Side-chain replacements in a minibinder for a phage tail assembly chaperone

The starting design is a helical minibinder of 79 residues, and its target is a phage tail assembly chaperone from Curvibacter. All the structures are predictions, and every verdict on binding is computed from them rather than measured.

Target sequence: MNPTAIASAAATVATAAVPFTFDLPATFWIDVTLTTPGTQPDQVLPIEFKYRTREEMEALPADIEGKTDAEILGLLINDWKAPGRPFTPENVQLLISRFHRAPREIFDAYRDAHWNSKARAKN

Starting design: MTPREKAQKRVAELHGKFMKEGPNLKGLQEIKNSIEQHGLENLKVYILISQMIHKAETMEKPPQEALAYLREIQEILKQ

This is the structural model for those sequences.
């Protein structure tokens, strides 16, 4: 038996097709475009979102009750890539303070990632 | 009339209609559009309305919880 041939054949099969799986990642990254005040170009913030099943998403209204916008974003986000500004409650509040549309724009990206996969197939 | 005052009037009218006739998908979409158009920046309200629209698009009728969300929008607009 040739170990190299087995590894090559397995790699070829894995590369050629991605089998269906029920095991979805707990998180995923989305590049979120944030409106920047004034004349500056809009900026992209890579955000790692927490995946929700259908049932977990249906529970979101209850989960956000009594929370501030910053606390709500903390329920949706696992991490982000902002140089010099790690993902902390203080920096979430700073983001909201400086980027007036960020809470809505972040949620739109989160929602679209869960609900609009059919729209992406049509494009 | 300012854009904020126009949004306040529109939301109050739709709330009154919903109280009399119950929530409907078209009215929920109009509220969301008004929130988007006039920069009403309460994330909780935005999430709640988005969820109600999604449920209405996939079900027979919107939940009665939409009335409570409209009251929260009205309160925010008063500020």
């Amino acid at each position: 038996m040739n170990p190299t041939a087995i590894a090559s054949a397995a790699a070829t099969v894995a590369t050629a097709a991605v089998p269906f799986t029920f095991d979805l990642p707990a998180t995923f990254w989305i590049d979120v475009t944030l409106t920047t005040p004034g004349t500056q170009p809009d900026q992209v913030l890579p955000i790692e979102f927490k995946y929700r099943t259908r049932e977990e998403m249906e529970a979101l209204p209850a989960d956000i009750e009594g929370k501030t916008d910053a606390e709500i974003l903390g329920l949706l986000i696992n991490d982000w890539k902002a140089p010099g500004r790690p993902f902390t409650p203080e920096n979430v509040q700073l983001l909201i303070s400086r980027f007036h549309r960020a809470p809505r724009e972040i949620f739109d990206a989160y929602r679209d990632a869960h609900w609009n996969s059919k729209a992406r197939a049509k494009n | 009339m300012t854009p904020r005052e126009k949004a306040q009037k529109r939301v109050a009218e739709l709330h009154g209609k919903f109280m009399k006739e119950g929530p409907n998908l078209k009215g929920l979409q109009e509220i969301k559009n008004s929130i988007e158009q006039h920069g009403l920046e309460n994330l909780k309200v935005y999430i709640l309305i988005s969820q109600m629209i999604h449920k209405a698009e996939t079900m027979e009728k919107p939940p009665q919880e939409a009335l409570a969300y409209l009251r929260e929008i009205q309160e925010i607009l008063k500020q």

The binder lays its third helix across a largely helical face of the target. Near the start of that helix, Leu43 nestles against target Asp69, Ile72, Leu73 and Pro103, with a backbone hydrogen bond to Asp69. Binder Tyr46, Ile47 and Ser50 gather around target Phe107, while binder Lys44 and Leu48 rest on target Ile64 and Pro61, respectively. Farther along, binder Gln51 and His54 reach target Trp115. Off to one side, binder Glu36 and Glu41 meet target Arg104, and binder Lys32 lies near the like charge of target Arg111. Each round modifies the running best, which at first is this design.

Round 1 changes binder tyrosine 46 to asparagine and histidine 54 to tryptophan, and predicted affinity stays about the same. Asn46 keeps the hydrogen bond to target Asp108 but gives up the ring's packing against target Arg104, Phe107 and Asp108. The larger Trp54 still meets target Trp115 and extends to target Arg54 and Glu58. Other contacts shift too: binder Ser50 gains a hydrogen bond to target Arg111, while binder Leu43 loses its bond to target Asp69. Gains and losses may cancel, and neither replacement is kept.

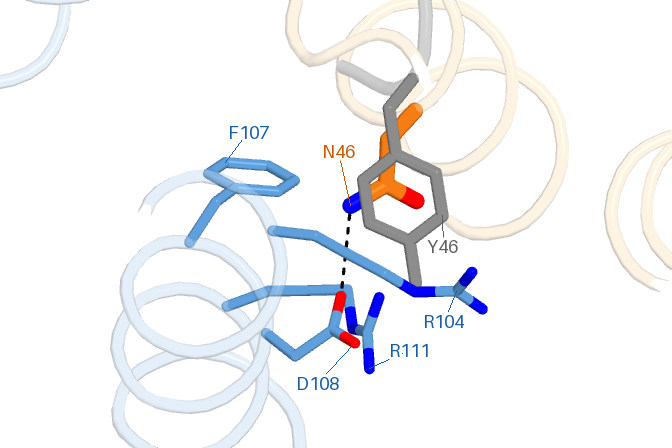
Tyrosine 46 to asparagine, with the old side chain in gray, the new one in orange, and target Arg104, Phe107, Asp108 and Arg111 in blue. Only one of the repeated predictions is pictured each time, with dashes for its possible hydrogen bonds; only those that persist from model to model count as bonds in the text.

Round 2 pairs lysine 44 to leucine with tyrosine 46 to asparagine. Predicted affinity falls, and the binder can no longer be placed reliably on the target, so there are no new contacts to read. Lys44's packing on target Ile64 and Tyr46's broad ring contact are both at stake. Since Asn46 is tolerated in round 1, Leu44 is a suspect, but Trp54 may have been compensating there. The pair is dropped.

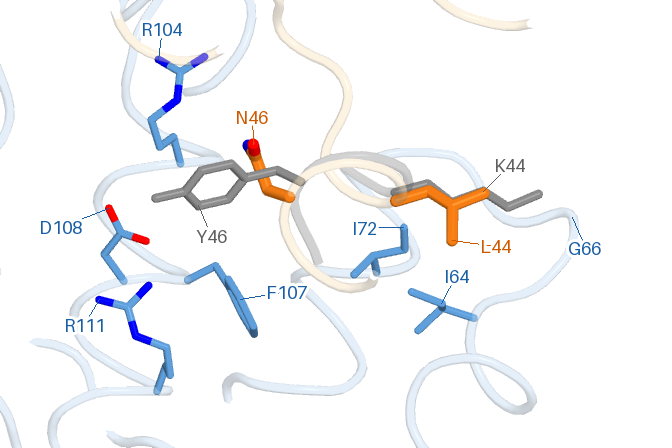
Tyrosine 46 to asparagine and lysine 44 to leucine, near target Ile64, Arg104, Phe107 and Asp108.

In round 3, isoleucine 35 to valine together with leucine 43 to alanine lowers predicted affinity and leaves the binding arrangement uncertain. Binder Ile35, in the second helix, has no consistent contact with the target, whereas Leu43 fills a mostly nonpolar patch. Shortening the leucine is the likelier cause, though this round cannot separate the two.

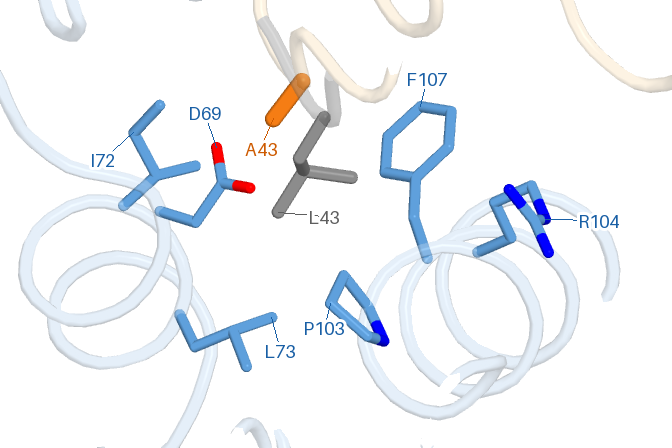
Leucine 43 to alanine, beside target Asp69, Ile72, Leu73 and Pro103.

Round 4 changes isoleucine 47 to tryptophan, and predicted affinity falls, with no trustworthy picture of the complex. Ile47 sits in the middle of the interface against target Leu60, Ile64 and Phe107. Tryptophan is also hydrophobic, but its rigid double ring probably cannot fit a space suited to a compact, branched side chain.

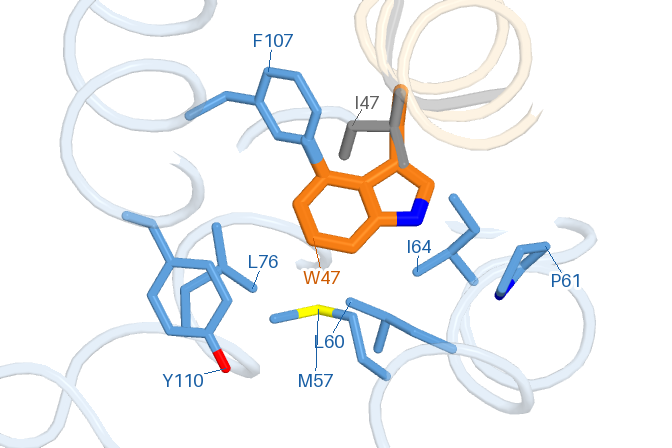
Isoleucine 47 to tryptophan, among target Met57, Leu60, Ile64 and Phe107.

Round 5, glutamate 41 to histidine, leaves predicted affinity essentially unchanged. From the loop before the binder's third helix, Glu41 forms a salt bridge with target Arg104. His41 instead leans on target His100 and hydrogen-bonds to its backbone. One polar contact appears to be worth about as much as the other, and the starting design remains the running best.

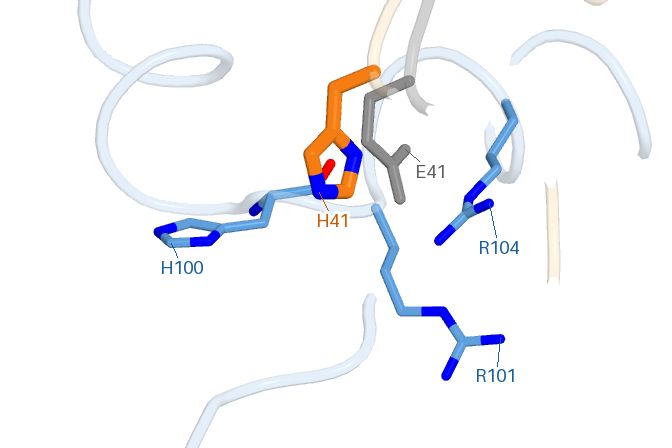
Glutamate 41 to histidine, with target His100, Arg101 and Arg104.

Round 6 tries isoleucine 35 to valine alone, and predicted affinity holds level. Where isoleucine has no lasting contact, valine only grazes target Arg104. The replacement is not kept, but it strengthens the inference that the loss in round 3 comes from binder position 43.

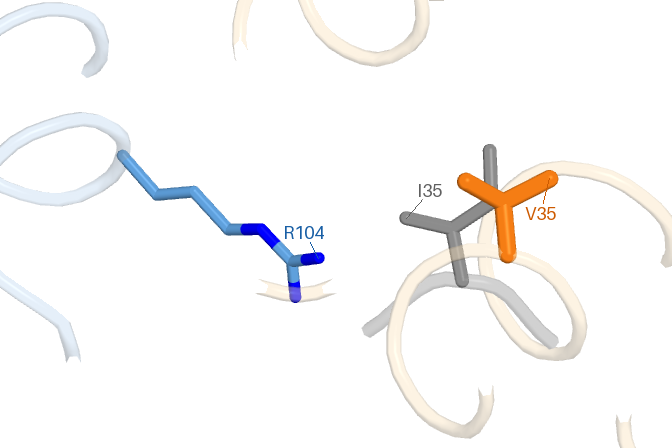
Isoleucine 35 to valine, with target Arg104.

With glutamate 41 to leucine in round 7, predicted affinity hardly moves. Leucine cannot form the salt bridge to target Arg104 and merely brushes target Asp69 and His100. Since almost nothing takes its place, the bridge seems to contribute little, as is common for charged pairs that compete with surrounding water.

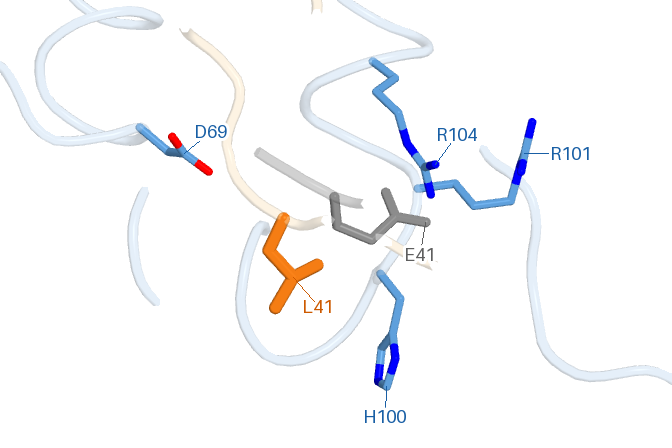
Glutamate 41 to leucine, near target Asp69, His100, Arg101 and Arg104.

Round 8 combines isoleucine 35 to phenylalanine with leucine 48 to phenylalanine, for no appreciable change in predicted affinity. Phe35 makes only a glancing contact with target Arg104. In the third helix, Phe48 retains leucine's contact with target Pro61 and adds target Ile64. The extra nonpolar contact brings no evident benefit in this pairing, and neither replacement goes forward.

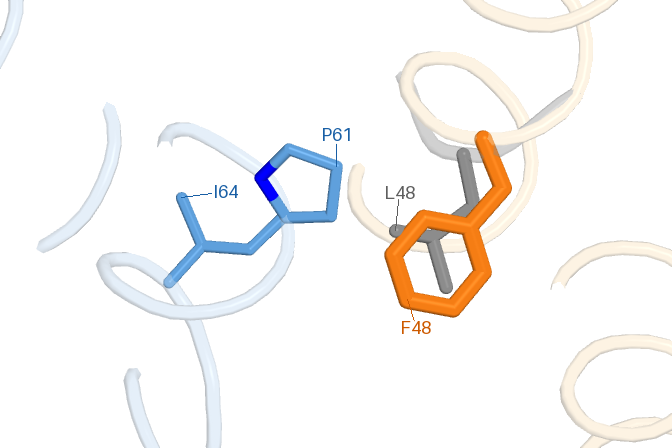
Leucine 48 to phenylalanine, beside target Pro61 and Ile64.

Round 9 changes isoleucine 35 to methionine and isoleucine 47 to alanine. Predicted affinity drops, and the binder's position becomes unclear. Position 35 has accepted both smaller and larger residues, so suspicion rests on Ala47, which is probably too short to fill the space between target Leu60, Ile64 and Phe107. Taken with round 4, this suggests that size matters in both directions at position 47.

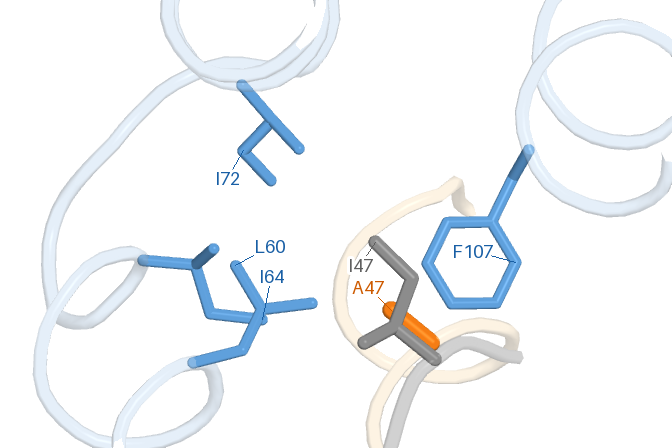
Isoleucine 47 to alanine, among target Leu60, Ile64, Ile72 and Phe107.

In round 10, glutamate 41 to glutamine gives much the same predicted affinity as the running best. Glutamine keeps the shape but removes the charge, trading the salt bridge with target Arg104 for faint contact with target Asp69 and His100. This close comparison again suggests that the charge is dispensable.

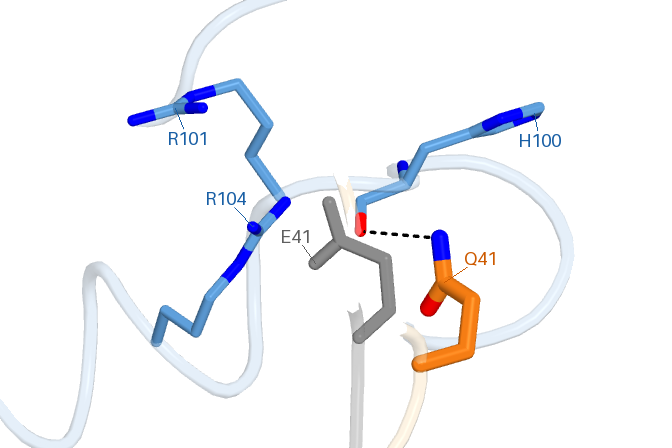
Glutamate 41 to glutamine, with target His100, Arg101 and Arg104.

Round 11 makes the leucine 43 to alanine replacement by itself, and predicted affinity falls. Ala43 preserves the backbone hydrogen bond to target Asp69 and still touches Asp69 and Ile72, but it no longer reaches target Leu73 or Pro103. Because the hydrogen bond survives, the loss most plausibly comes from the nonpolar surface that leucine's branched end covers.

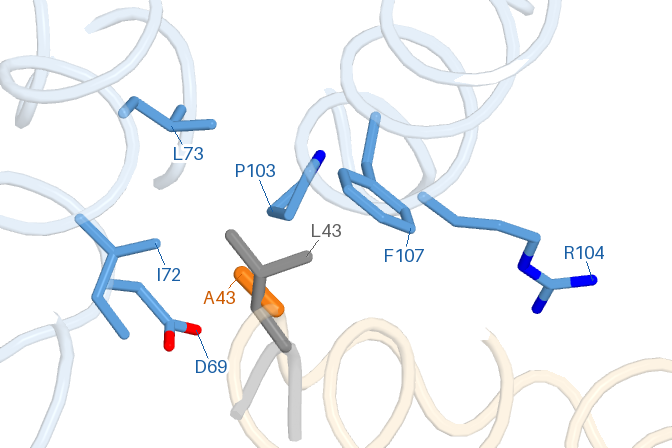
Leucine 43 to alanine, with target Asp69, Ile72, Leu73, Pro103 and Phe107.

Round 12 brings leucine 43 to glutamate and serine 50 to alanine. Predicted affinity falls, and no dependable model of the complex emerges. Glu43 would put a negative charge into a nonpolar patch beside the negative target Asp69, a likely penalty on both counts. The change at position 50, which faces target Phe107, is chemically milder, but its share cannot be separated here.

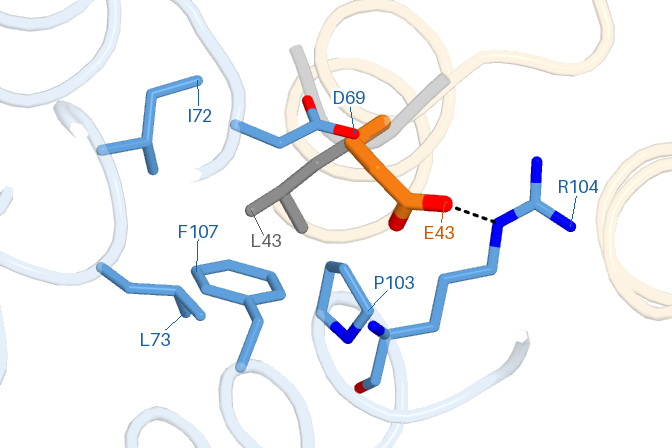
Leucine 43 to glutamate, near target Asp69, Ile72, Leu73 and Pro103.

Changing glutamate 36 to tyrosine in round 13 leaves predicted affinity about where it is. Glu36, in the binder's second helix, lies against target Arg104 and shares a backbone hydrogen bond with it. Tyr36 keeps that packing, adds target Arg101, and hydrogen-bonds to Arg101 instead. This part of the interface seems to accept either arrangement.

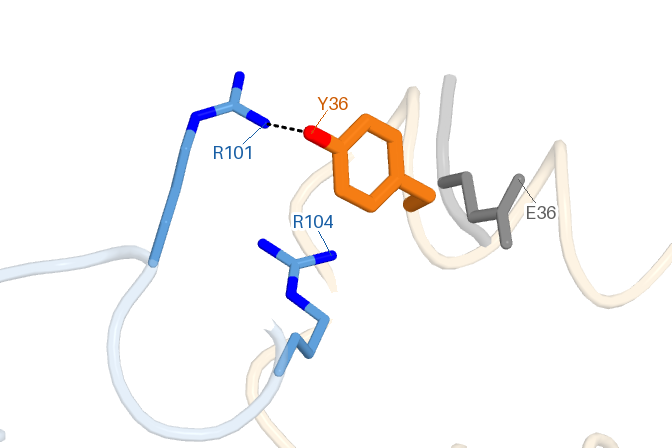
Glutamate 36 to tyrosine, beside target Arg101 and Arg104.

Round 14 changes lysine 44 to tyrosine, and predicted affinity is steady. Tyrosine maintains the contact with target Ile64 and spreads onto target Glu65. A positive charge is apparently not required here, so its removal alone is unlikely to explain round 2. The running best is still the starting design.

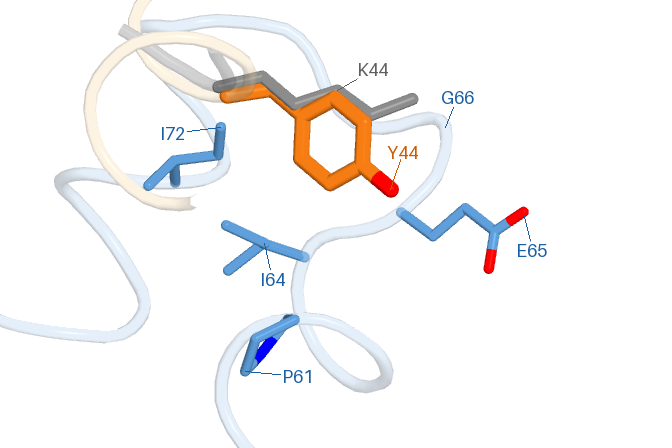
Lysine 44 to tyrosine, with target Pro61, Ile64, Glu65 and Gly66.

Round 15 changes leucine 48 to glutamate, and predicted affinity rises sharply. Leu48 rests on target Pro61, yet Glu48 has no persistent target contact at all. Elsewhere, binder His15 now meets target Pro61, binder Lys44 reaches target Glu65, and binder Lys32 is no longer close to target Arg111, while binder Ile47 loses touch with target Leu60. A polar residue in place of leucine or phenylalanine may let the binder settle a little differently and ease a charge repulsion, but the contacts do not fully explain so large a gain. The Glu48 design becomes the running best.

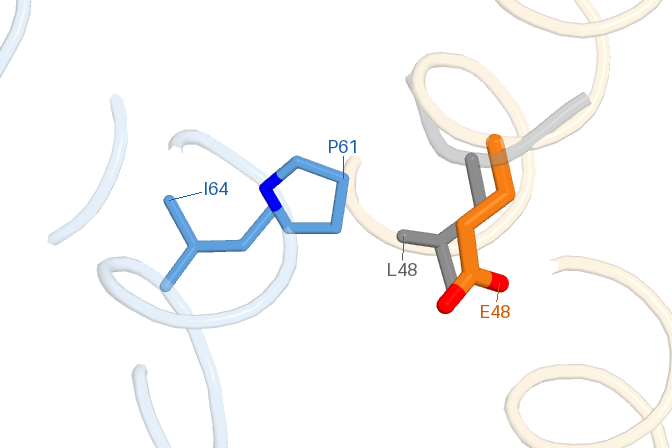
Leucine 48 to glutamate, with target Pro61 and Ile64.

In round 16, glutamine 51 to phenylalanine raises predicted affinity. Gln51, in the third helix, hydrogen-bonds to the backbone of target Met57 and lies against target Pro61 and Trp115. Phe51 surrenders that bond but packs against target Met57 and Leu60 as well as Pro61 and Trp115. These neighbours are largely nonpolar, so covering them with an aromatic ring probably outweighs the lost bond. Phe51 joins Glu48 in the running best.

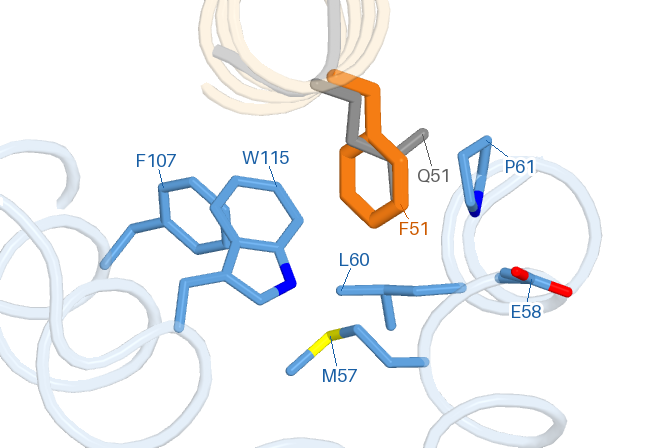
Glutamine 51 to phenylalanine, among target Met57, Leu60, Pro61 and Trp115.

Round 17 pairs glycine 16 to tryptophan with serine 50 to alanine, and predicted affinity rises. Gly16, in the binder's first helix, has no regular contact with the target, whereas Trp16 covers target Pro61 and Ala62 and hydrogen-bonds to target Glu65. Ala50 sits on target Phe107 just as serine does, though alanine is less polar and better suited to a helix. The new tryptophan contacts are the more visible change, but neither replacement is tested alone, so the credit belongs to the pair. Both are carried forward.

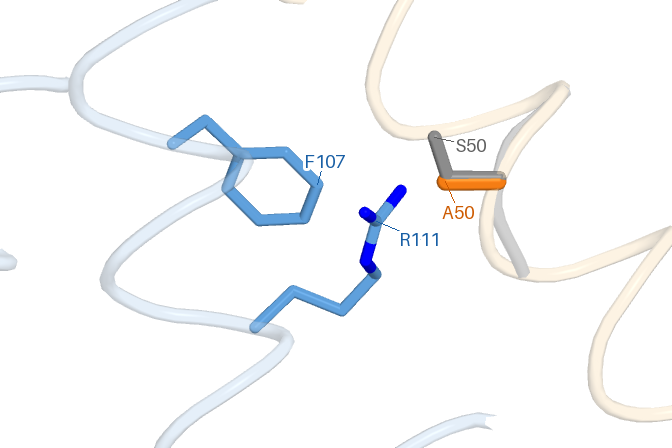
Serine 50 to alanine, beside target Phe107 and Arg111.

Round 18, glutamate 75 to threonine, makes no real difference to predicted affinity. This position lies in the binder's fourth helix, and neither side chain engages the target consistently, which probably accounts for the result. Glu75 stays.

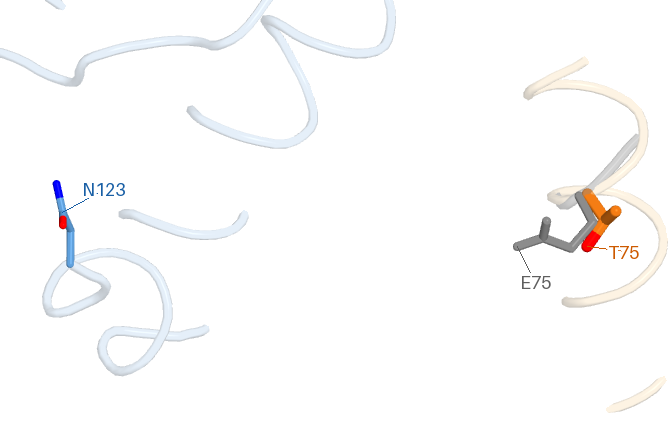
Glutamate 75 to threonine, with target Asn123.

The best design overall is the one from round 17, carrying glycine 16 to tryptophan, leucine 48 to glutamate, serine 50 to alanine and glutamine 51 to phenylalanine. Its predicted affinity is far above that of the starting design, and its interface is modelled with confidence.

Final design: MTPREKAQKRVAELHWKFMKEGPNLKGLQEIKNSIEQHGLENLKVYIEIAFMIHKAETMEKPPQEALAYLREIQEILKQ

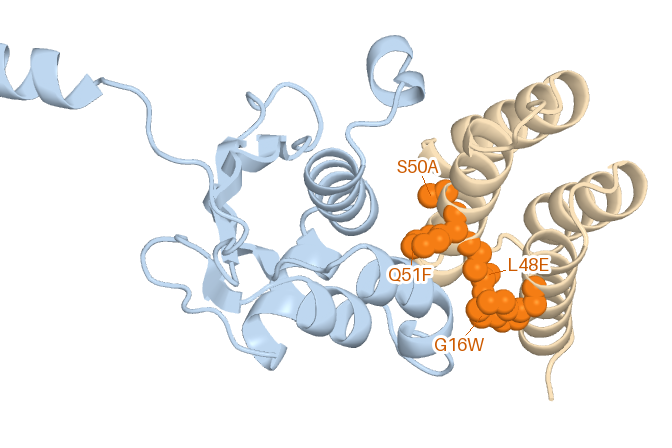
The whole final complex, with the target in pale blue, the binder in pale orange, and the side chains that differ from the start as orange spheres.

Against this target, the predictions favor a helix whose nonpolar side chains are sized to their sites. Binder position 43 suits a leucine that reaches target Leu73 and Pro103, position 47 an isoleucine between target Ile64 and Phe107, and position 51 a phenylalanine among target Met57, Leu60, Pro61 and Trp115. Binder Lys44, Tyr46 and His54 complete that face, with the tyrosine hydrogen-bonded to target Asp108. The predictions also favor glutamate over a hydrophobic residue at position 48, and tryptophan at 16, reaching target Pro61, Ala62 and Glu65, in combination with alanine at 50.

They argue against alanine at binder position 43 and tryptophan at 47. On the weaker evidence of paired replacements, they also discourage glutamate at 43, alanine at 47, and leucine at 44 together with asparagine at 46. Single replacements at binder positions 35, 36, 41 and 75 leave predicted affinity about the same, so the predictions point instead to the fit of the third helix and to the residues around target Pro61.